# Side-chain replacements in a minibinder against prophage pi2 protein 40

The starting design is a 67-residue, three-helix minibinder that lays its first helix along a largely hydrophobic surface of its target, prophage pi2 protein 40.

Target sequence: MEKTIIIDGKQVRLKGTAATVKKYKAQFRRDLFADMFGLGIISPITPQDGSQPTIDLANADLSKVDFEVIYDLVWLYAKTANPEIADPITWLDGFDEFPISEIIPEIMDLIQSTMGAKKK

Starting design: HPLTREEKKEKGIKFFKDILRFQKFMLHEMYGIDEDILDEAAEEFIEKVKNDEDLMEELIDLFEEYL

Predicted structure:
């Protein structure tokens, strides 16, 4: 899946492939699924009686949100589309603004393709 | 040029909805939690934040950090 988004007034090509998860682990030495799950405000509850999993609203915590994975994943999508871009930090230094709040909705389809490719 | 407090609330709530949409997807994919359950929980949490000034201030601070 490929798309182009605007970041800091610049066109950025993004590409996800079947290799994205492996590339993330090779580049960052972290598991992409674990890092994406750590973005969480709400937590799952798996009842011990075997009933369907649900969610824990009582322990929701806005201070636990960590968007580090979003910076790294956007770079990885950009590097996949254009292998000539610099390393993550050097590439990010090329932007005056990198508005996470605007980027997240623009990449949801890429994330869904990356995370759902095995089961759908 | 500076955002009004009302504009900060509106943008903060939009940002929060985008995070919750993302988290609903992850919970559905990883735990198989029904989308209707996730949608109801997300709406309940949004209303909780809208009605709690301390949570709203935390949300505005978070939004401003990631502008």
């Amino acid at each position: 899946m490929e798309k182009t988004i605007i970041i800091d007034g610049k066109q950025v090509r993004l590409k996800g492939t079947a290799a994205t998860v492996k590339k993330y682990k090779a580049q960052f030495r972290r598991d992409l699924f674990a890092d994406m799950f750590g973005l969480g405000i709400i937590s799952p509850i798996t009842p011990q009686d075997g009933s369907q999993p649900t969610i824990d609203l009582a322990n929701a915590d806005l201070s636990k949100v960590d968007f580090e994975v979003i910076y790294d994943l956007v770079w990885l999508y950009a590097k996949t589309a254009n292998p000539e871009i610099a390393d993550p930090i050097t590439w990010l230094d090329g932007f005056d603004e990198f508005p996470i709040s605007e980027i997240i909705p623009e990449i949801m389809d890429l994330i869904q393709s990356t995370m759902g490719a095995k089961k759908k | 040029h500076p955002l009004t407090r009302e504009e900060k609330k509106e943008k903060g709530i939009k940002f929060f909805k985008d995070i919750l949409r993302f988290q609903k997807f992850m919970l559905h994919e990883m735990y198989g939690i029904d989308e209707d359950i996730l949608d109801e929980a997300a709406e309940e949490f949004i209303e909780k934040v809208k009605n709690d000034e301390d949570l709203m201030e935390e949300l505005i601070d978070l939004f401003e950090e990631y502008l």

On that helix, Phe22 sits among target Met36, Leu39, Met108 and Ile111, while Gln23 hydrogen-bonds to a target loop. The second helix covers target Ile55, Leu57 and Ala60, and the third reaches target Ile100 and Ser101.

All structures and outcomes here are a model's predictions, unverified by experiment. Each mutant is made from the running best, initially the starting design. Residues belong to the binder unless marked as the target's.

## Lys14Asp + Tyr66Val

How does this mutant bind compared with the running best?

Result: It is predicted to bind about as well. Val66 keeps tyrosine's contacts with target Phe67 and Ile100 and its backbone hydrogen bonds, which need no particular side chain. Asp14 gives up only a marginal contact with target Pro105.

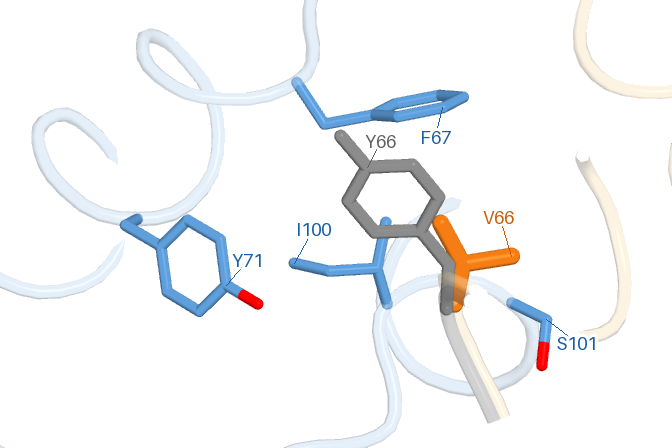
Tyr66Val beside target Phe67, Ile100 and Ser101, with the old side chain gray, the new one orange and target residues blue. Throughout, dashed lines are the polar contacts of just the one model drawn; the text follows the consensus of the predictions, so the two can differ.

## Tyr31Ala + Ile33Val

Do these replacements weaken binding?

Result: No, predicted binding looks unaffected. Ala31 loses target Phe37 but keeps target Pro44, and Val33 adds target Ile55. Met26 now reaches target Phe37, perhaps compensating for the missing ring.

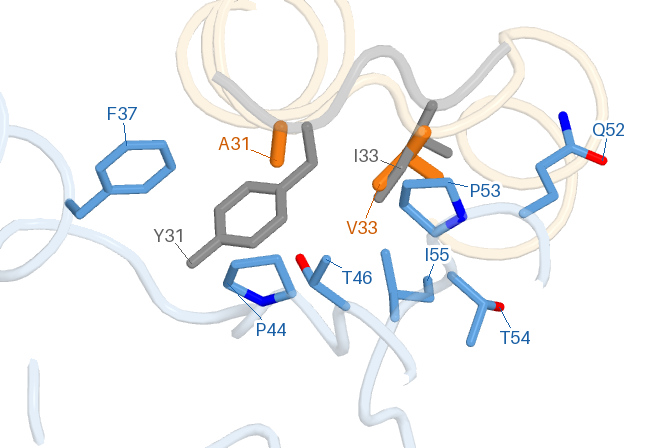
Tyr31Ala + Ile33Val with target Phe37, Pro44, Pro53 and Ile55.

## Gln23Asn + Met26Val

How does binding shift, if at all, with this pair?

Result: It hardly shifts in the model. The shorter Asn23 still hydrogen-bonds to the backbone of target Ile41 and Ile42. Val26 trades target Met36 for Phe37 and stays against target Met115.

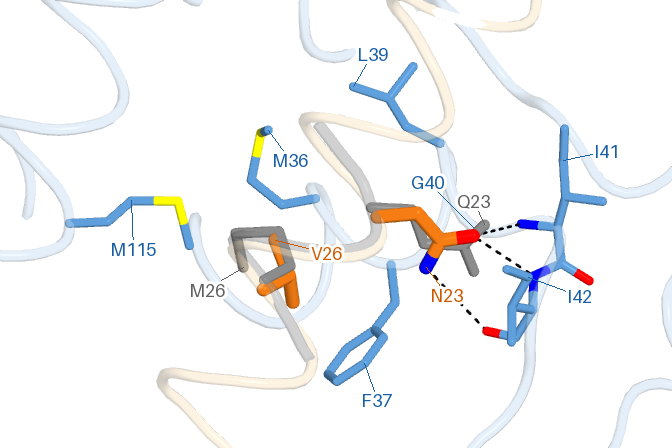
Gln23Asn + Met26Val with target Met36, Phe37, Ile41, Ile42 and Met115.

## Glu58Lys + Phe63Asn

Does binding get worse or better with this mutant?

Result: Most likely neither, by prediction. Position 58 only grazes target Leu62 with either charge. Asn63 replaces the ring's contact with target Ser101 by a hydrogen bond, possibly an even exchange.

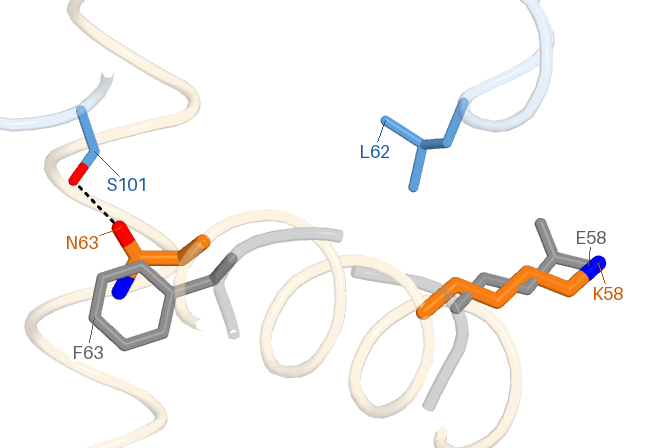
Glu58Lys + Phe63Asn with target Leu62 and Ser101.

## Ala41Ser + Phe63Trp

How does this mutant compare with the running best?

Result: Its computed binding is much the same. Ser41, still small, keeps target Leu57 and adds target Ile55. Trp63, despite its bulk, makes less contact with target Ser101 than phenylalanine does.

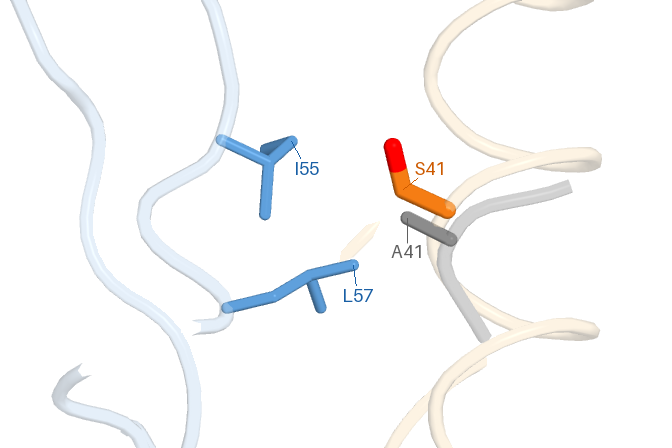
Ala41Ser with target Ile55 and Leu57.

## Arg21Lys + Phe63His

Does this pair weaken binding?

Result: No, modelled binding looks unchanged. Lys21 lets go of target Met108, and His63 only brushes target Ser101, suggesting that neither original contact is essential.

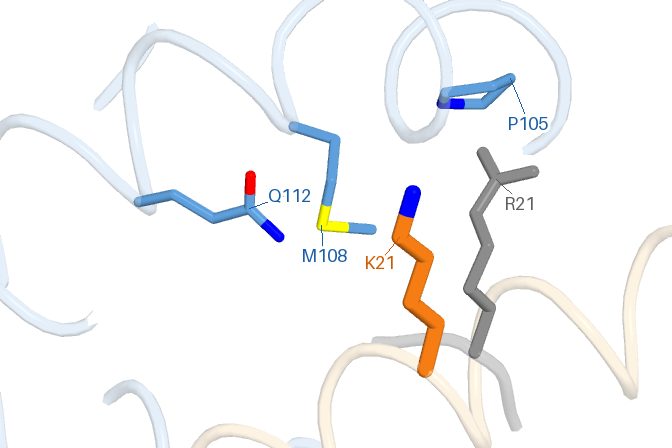
Arg21Lys with target Pro105, Met108 and Gln112.

## Gln23Asn + Leu67Lys

Which way, if any, does binding shift?

Result: Predicted binding shifts sharply upward, and this mutant becomes the running best. Asn23 keeps the hydrogen bonds to the backbone of target Ile41 and Ile42 and adds one to target Leu39. Lys67, like leucine, only skims target Pro99 and Ser101. The shorter amide may fit the loop better, but it brings no gain alongside Met26Val, so it cannot take sole credit.

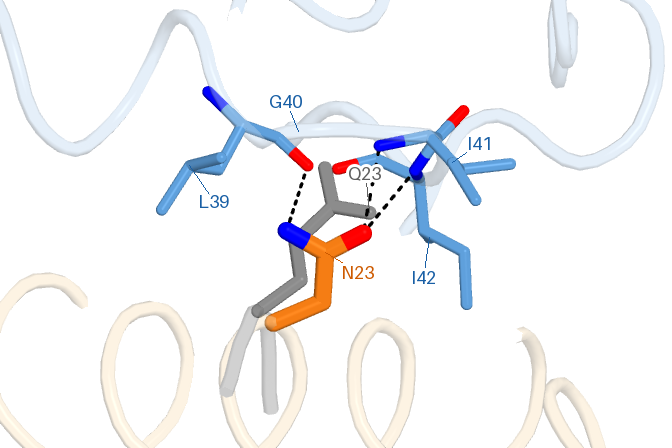
Gln23Asn with target Leu39, Gly40, Ile41 and Ile42.

## Met26Ile + Tyr31Met

Is binding worse or better with these replacements?

Result: Neither, the model suggests. Ile26 preserves methionine's contacts with target Met36, Phe37 and Met115. Met31 keeps target Pro44 but loses target Phe37 and Pro53, so the tyrosine ring again seems dispensable.

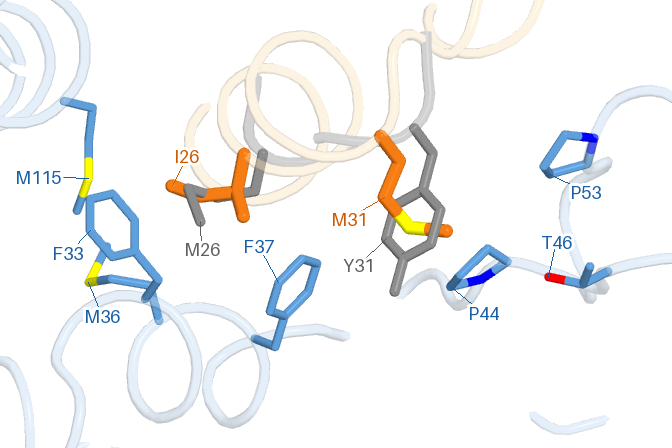
Met26Ile + Tyr31Met with target Met36, Phe37, Pro44, Pro53 and Met115.

## Phe15Lys + Ile33Leu

How does this mutant bind relative to the running best?

Result: It is predicted to bind far more weakly. In the running best, Phe15 rests against target Phe67 and Ser101, and Ile33 against target Pro53, Thr54 and Ile55. The mutant cannot be placed reliably, so its contacts are unknown. Bringing a charge to a hydrophobic contact is a plausible cause, though Leu33 may contribute.

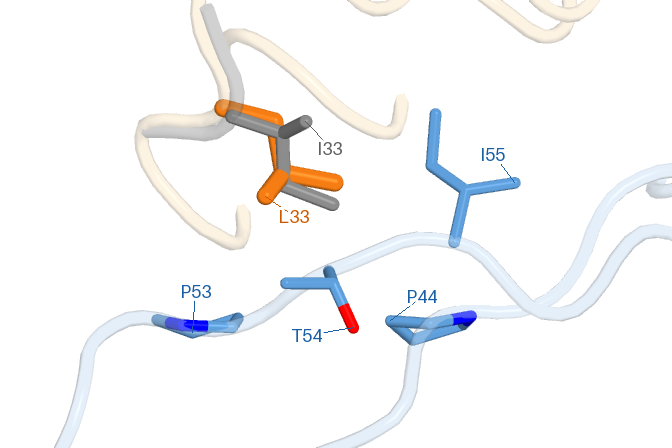
Ile33Leu with target Pro44, Pro53, Thr54 and Ile55.

## Phe22Tyr + Leu27Phe

Do these replacements weaken binding?

Result: Yes, greatly, in the prediction. Tyr22 keeps phenylalanine's neighbours and hydrogen-bonds to the backbone of target Met36, while Phe27 extends to target Phe37, Ser43 and Ile55. Asn23, however, loses its bond to target Ile42. The added bulk may disturb the fit even as it adds contacts.

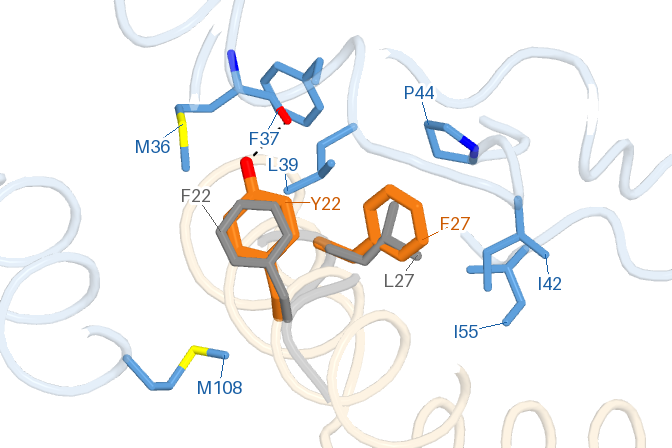
Phe22Tyr + Leu27Phe with target Met36, Phe37, Ile42, Pro44 and Met108.

## Phe22Met + Tyr66Leu

How does binding shift, if at all?

Result: Computed binding shifts downward. Met22 keeps the ring's partners and adds target Ile104, and Leu66 retains tyrosine's contacts. Elsewhere, contacts with target Leu57 and Leu62 lapse, but those at the replaced positions do not explain the drop.

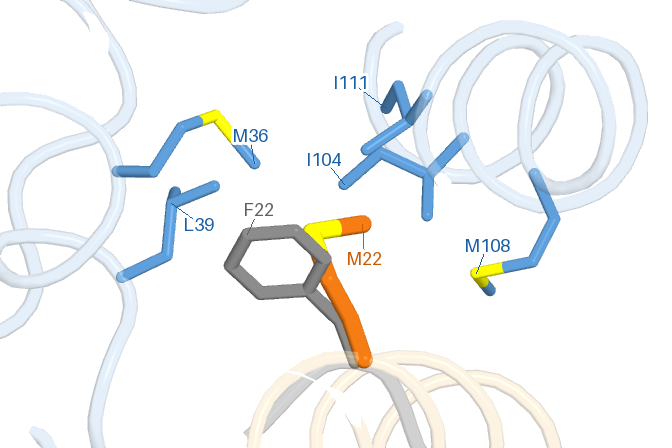
Phe22Met with target Met36, Leu39, Ile104, Met108 and Ile111.

## Phe22Tyr + Phe63Met

Does binding get worse or better with this pair?

Result: Far worse, the model predicts. Tyr22 again bonds to the backbone of target Met36, Met63 scarcely reaches target Ser101, and Tyr66 loses its backbone bond to that serine. Since both Tyr22 mutants fare badly, a hydroxyl probably suits this hydrophobic pocket poorly.

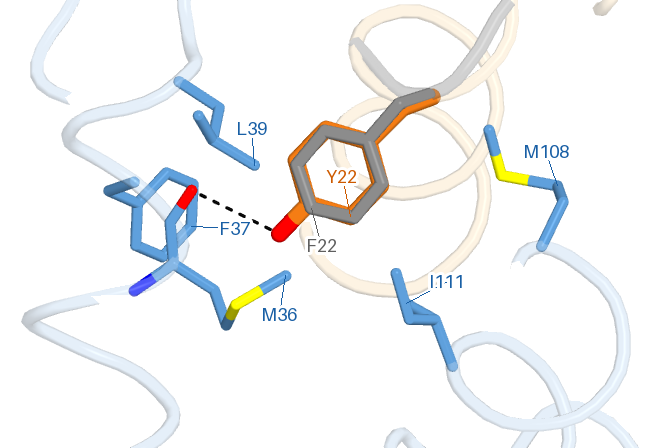
Phe22Tyr with target Met36, Leu39, Met108 and Ile111.

## Arg21Trp + Glu29Tyr

How does this mutant's binding compare with that of the running best?

Result: It is expected to be about equal. Trp21 keeps target Met108 and adds target Gln112. Where glutamate has no lasting contact, Tyr29 meets target Phe33 and hydrogen-bonds to the backbone of target Met115. These extra contacts bring no evident benefit.

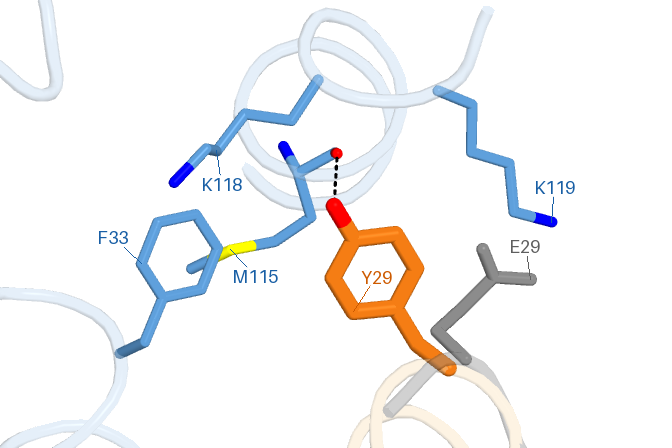
Glu29Tyr with target Phe33, Met115, Lys118 and Lys119.

## Phe22Ile + Phe63Trp

Does this pair weaken binding?

Result: No, it greatly strengthens predicted binding and is carried into the running best. Ile22 keeps target Leu39 and Met108 but gives up target Met36 and Ile111, while Trp63 only grazes target Ser101. Phe63Trp changes little alongside Ala41Ser, which points toward Ile22 without isolating it. A compact, branched side chain may seat more comfortably, though the contacts alone do not explain the gain.

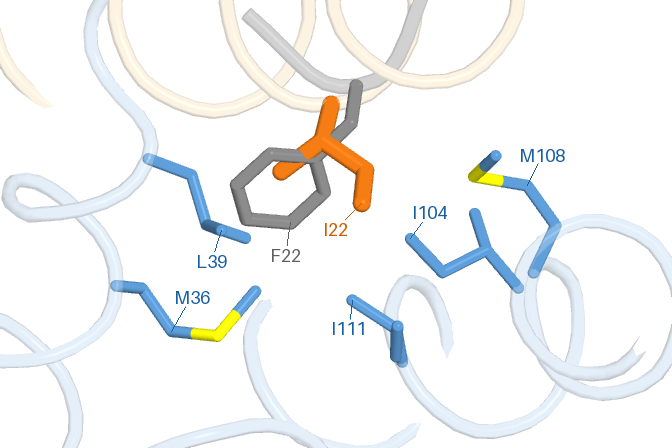
Phe22Ile with target Met36, Leu39, Met108 and Ile111.

## Phe15Val + Ile22Leu

Which way does binding move, if it moves?

Result: It moves steeply downward in the model. Val15 no longer reaches target Phe67. Leu22 trades target Leu39 for Met36 and Ile111, and Asn23 loses its bond to target Leu39. Either replacement could be responsible, although both mutants lacking Phe15 fare badly.

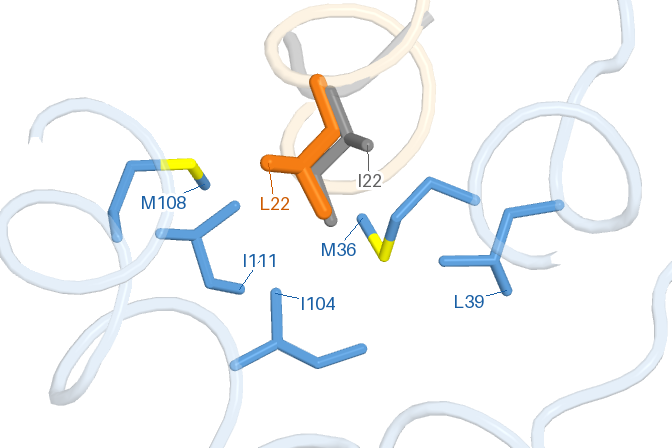
Ile22Leu with target Met36, Leu39, Met108 and Ile111.

## Phe16Leu + Phe45Leu

Is binding worse or better with this mutant?

Result: Better, by prediction, and it becomes the running best. Leu16 only brushes target Ile41 and Leu62, against which phenylalanine rests. Leu45 keeps target Ala60 but loses target Ile41. Smaller side chains may let the helices settle around this loop, but no new contact accounts for the gain.

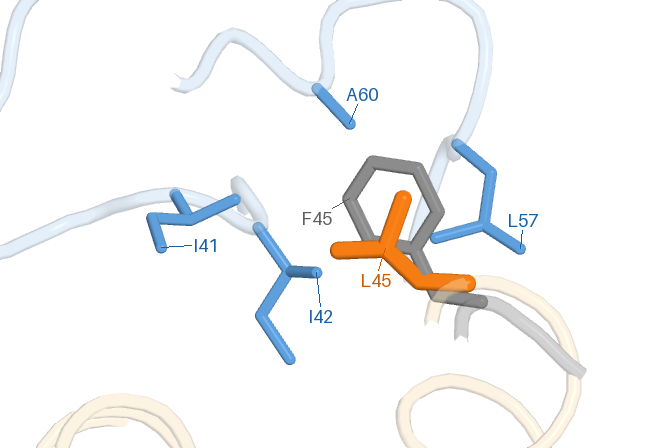
Phe45Leu with target Ile41, Ile42, Leu57 and Ala60.

## Arg21Leu + Ala41Leu

How does this mutant bind compared with the running best?

Result: It is predicted to bind more weakly. Leu21 keeps target Met108, and Leu41 reaches target Leu57 as well as Ile55. Elsewhere, contacts with target Phe33 and Thr54 disappear, as does Glu29's hydrogen bond to target Ala117. Bulk at position 41 may nudge the binder out of place.

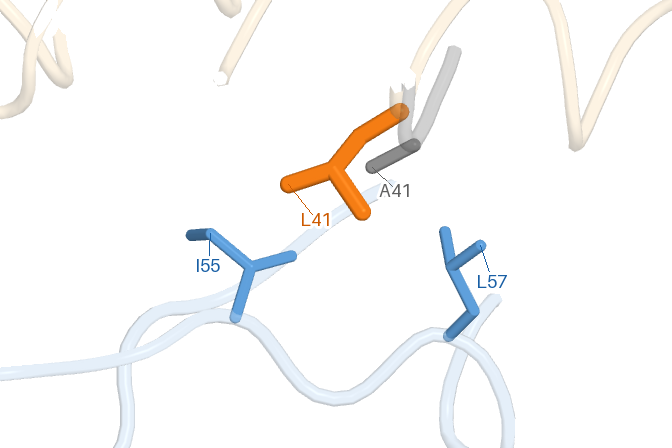
Ala41Leu with target Ile55 and Leu57.

## Trp63Asn + Lys67Tyr

Do these replacements weaken binding?

Result: Yes, computed binding is far weaker. Position 63 stays marginal against target Ser101. Tyr67 gains a hydrogen bond to target Glu102, whereas lysine only skims the target, and Glu29 loses its bond to target Ala117. These changes do not readily explain so large a drop.

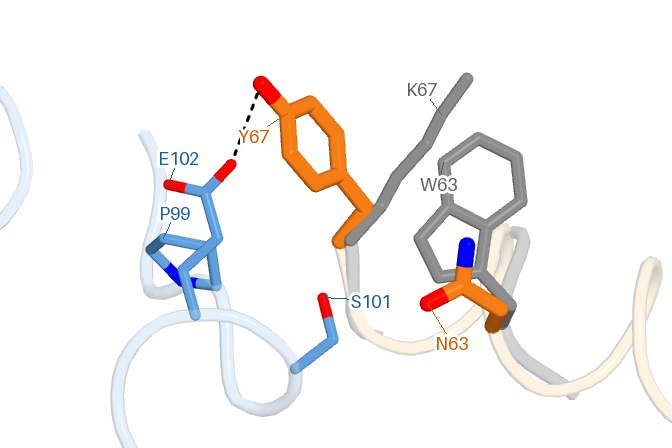
Trp63Asn + Lys67Tyr with target Pro99, Ser101 and Glu102.

## Phe16Leu + Phe22Ile + Gln23Asn + Phe45Leu + Phe63Trp + Leu67Lys

The overall best carries these replacements and is predicted to bind far better than the starting design, with a confidently modelled interface.

Final design: HPLTREEKKEKGIKFLKDILRINKFMLHEMYGIDEDILDEAAEELIEKVKNDEDLMEELIDLWEEYK

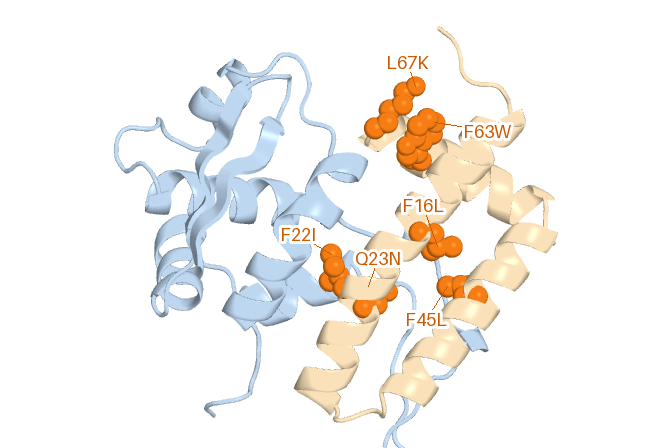
The whole final complex, with the target pale blue, the binder pale orange and side chains that differ from the start as orange spheres.

## What this target wants from a binder

The predictions favor a mostly hydrophobic first helix with a polar anchor. They favor phenylalanine at position 15 against target Phe67, isoleucine at 22 between target Leu39 and Met108, and asparagine at 23 bonding to the backbone of target Leu39, Ile41 and Ile42. Ile19, Leu20, Phe25, Met26 and Leu27 extend the nonpolar face, and position 66 adds backbone hydrogen bonds to target Ile100 and Ser101.

Leucines at 16 and 45 are favored together over phenylalanines. Trp63 and Lys67 accompany large gains despite little contact, while positions 26 and 31 tolerate other nonpolar side chains.

Because the replacements come in pairs, advice on any one position is an inference. The predictions disfavor losing Phe15, placing tyrosine at 22 and, less certainly, using methionine or leucine at 22, bulkier residues at 27 or 41, or tyrosine at 67. On this surface, fit appears to matter more than added contacts.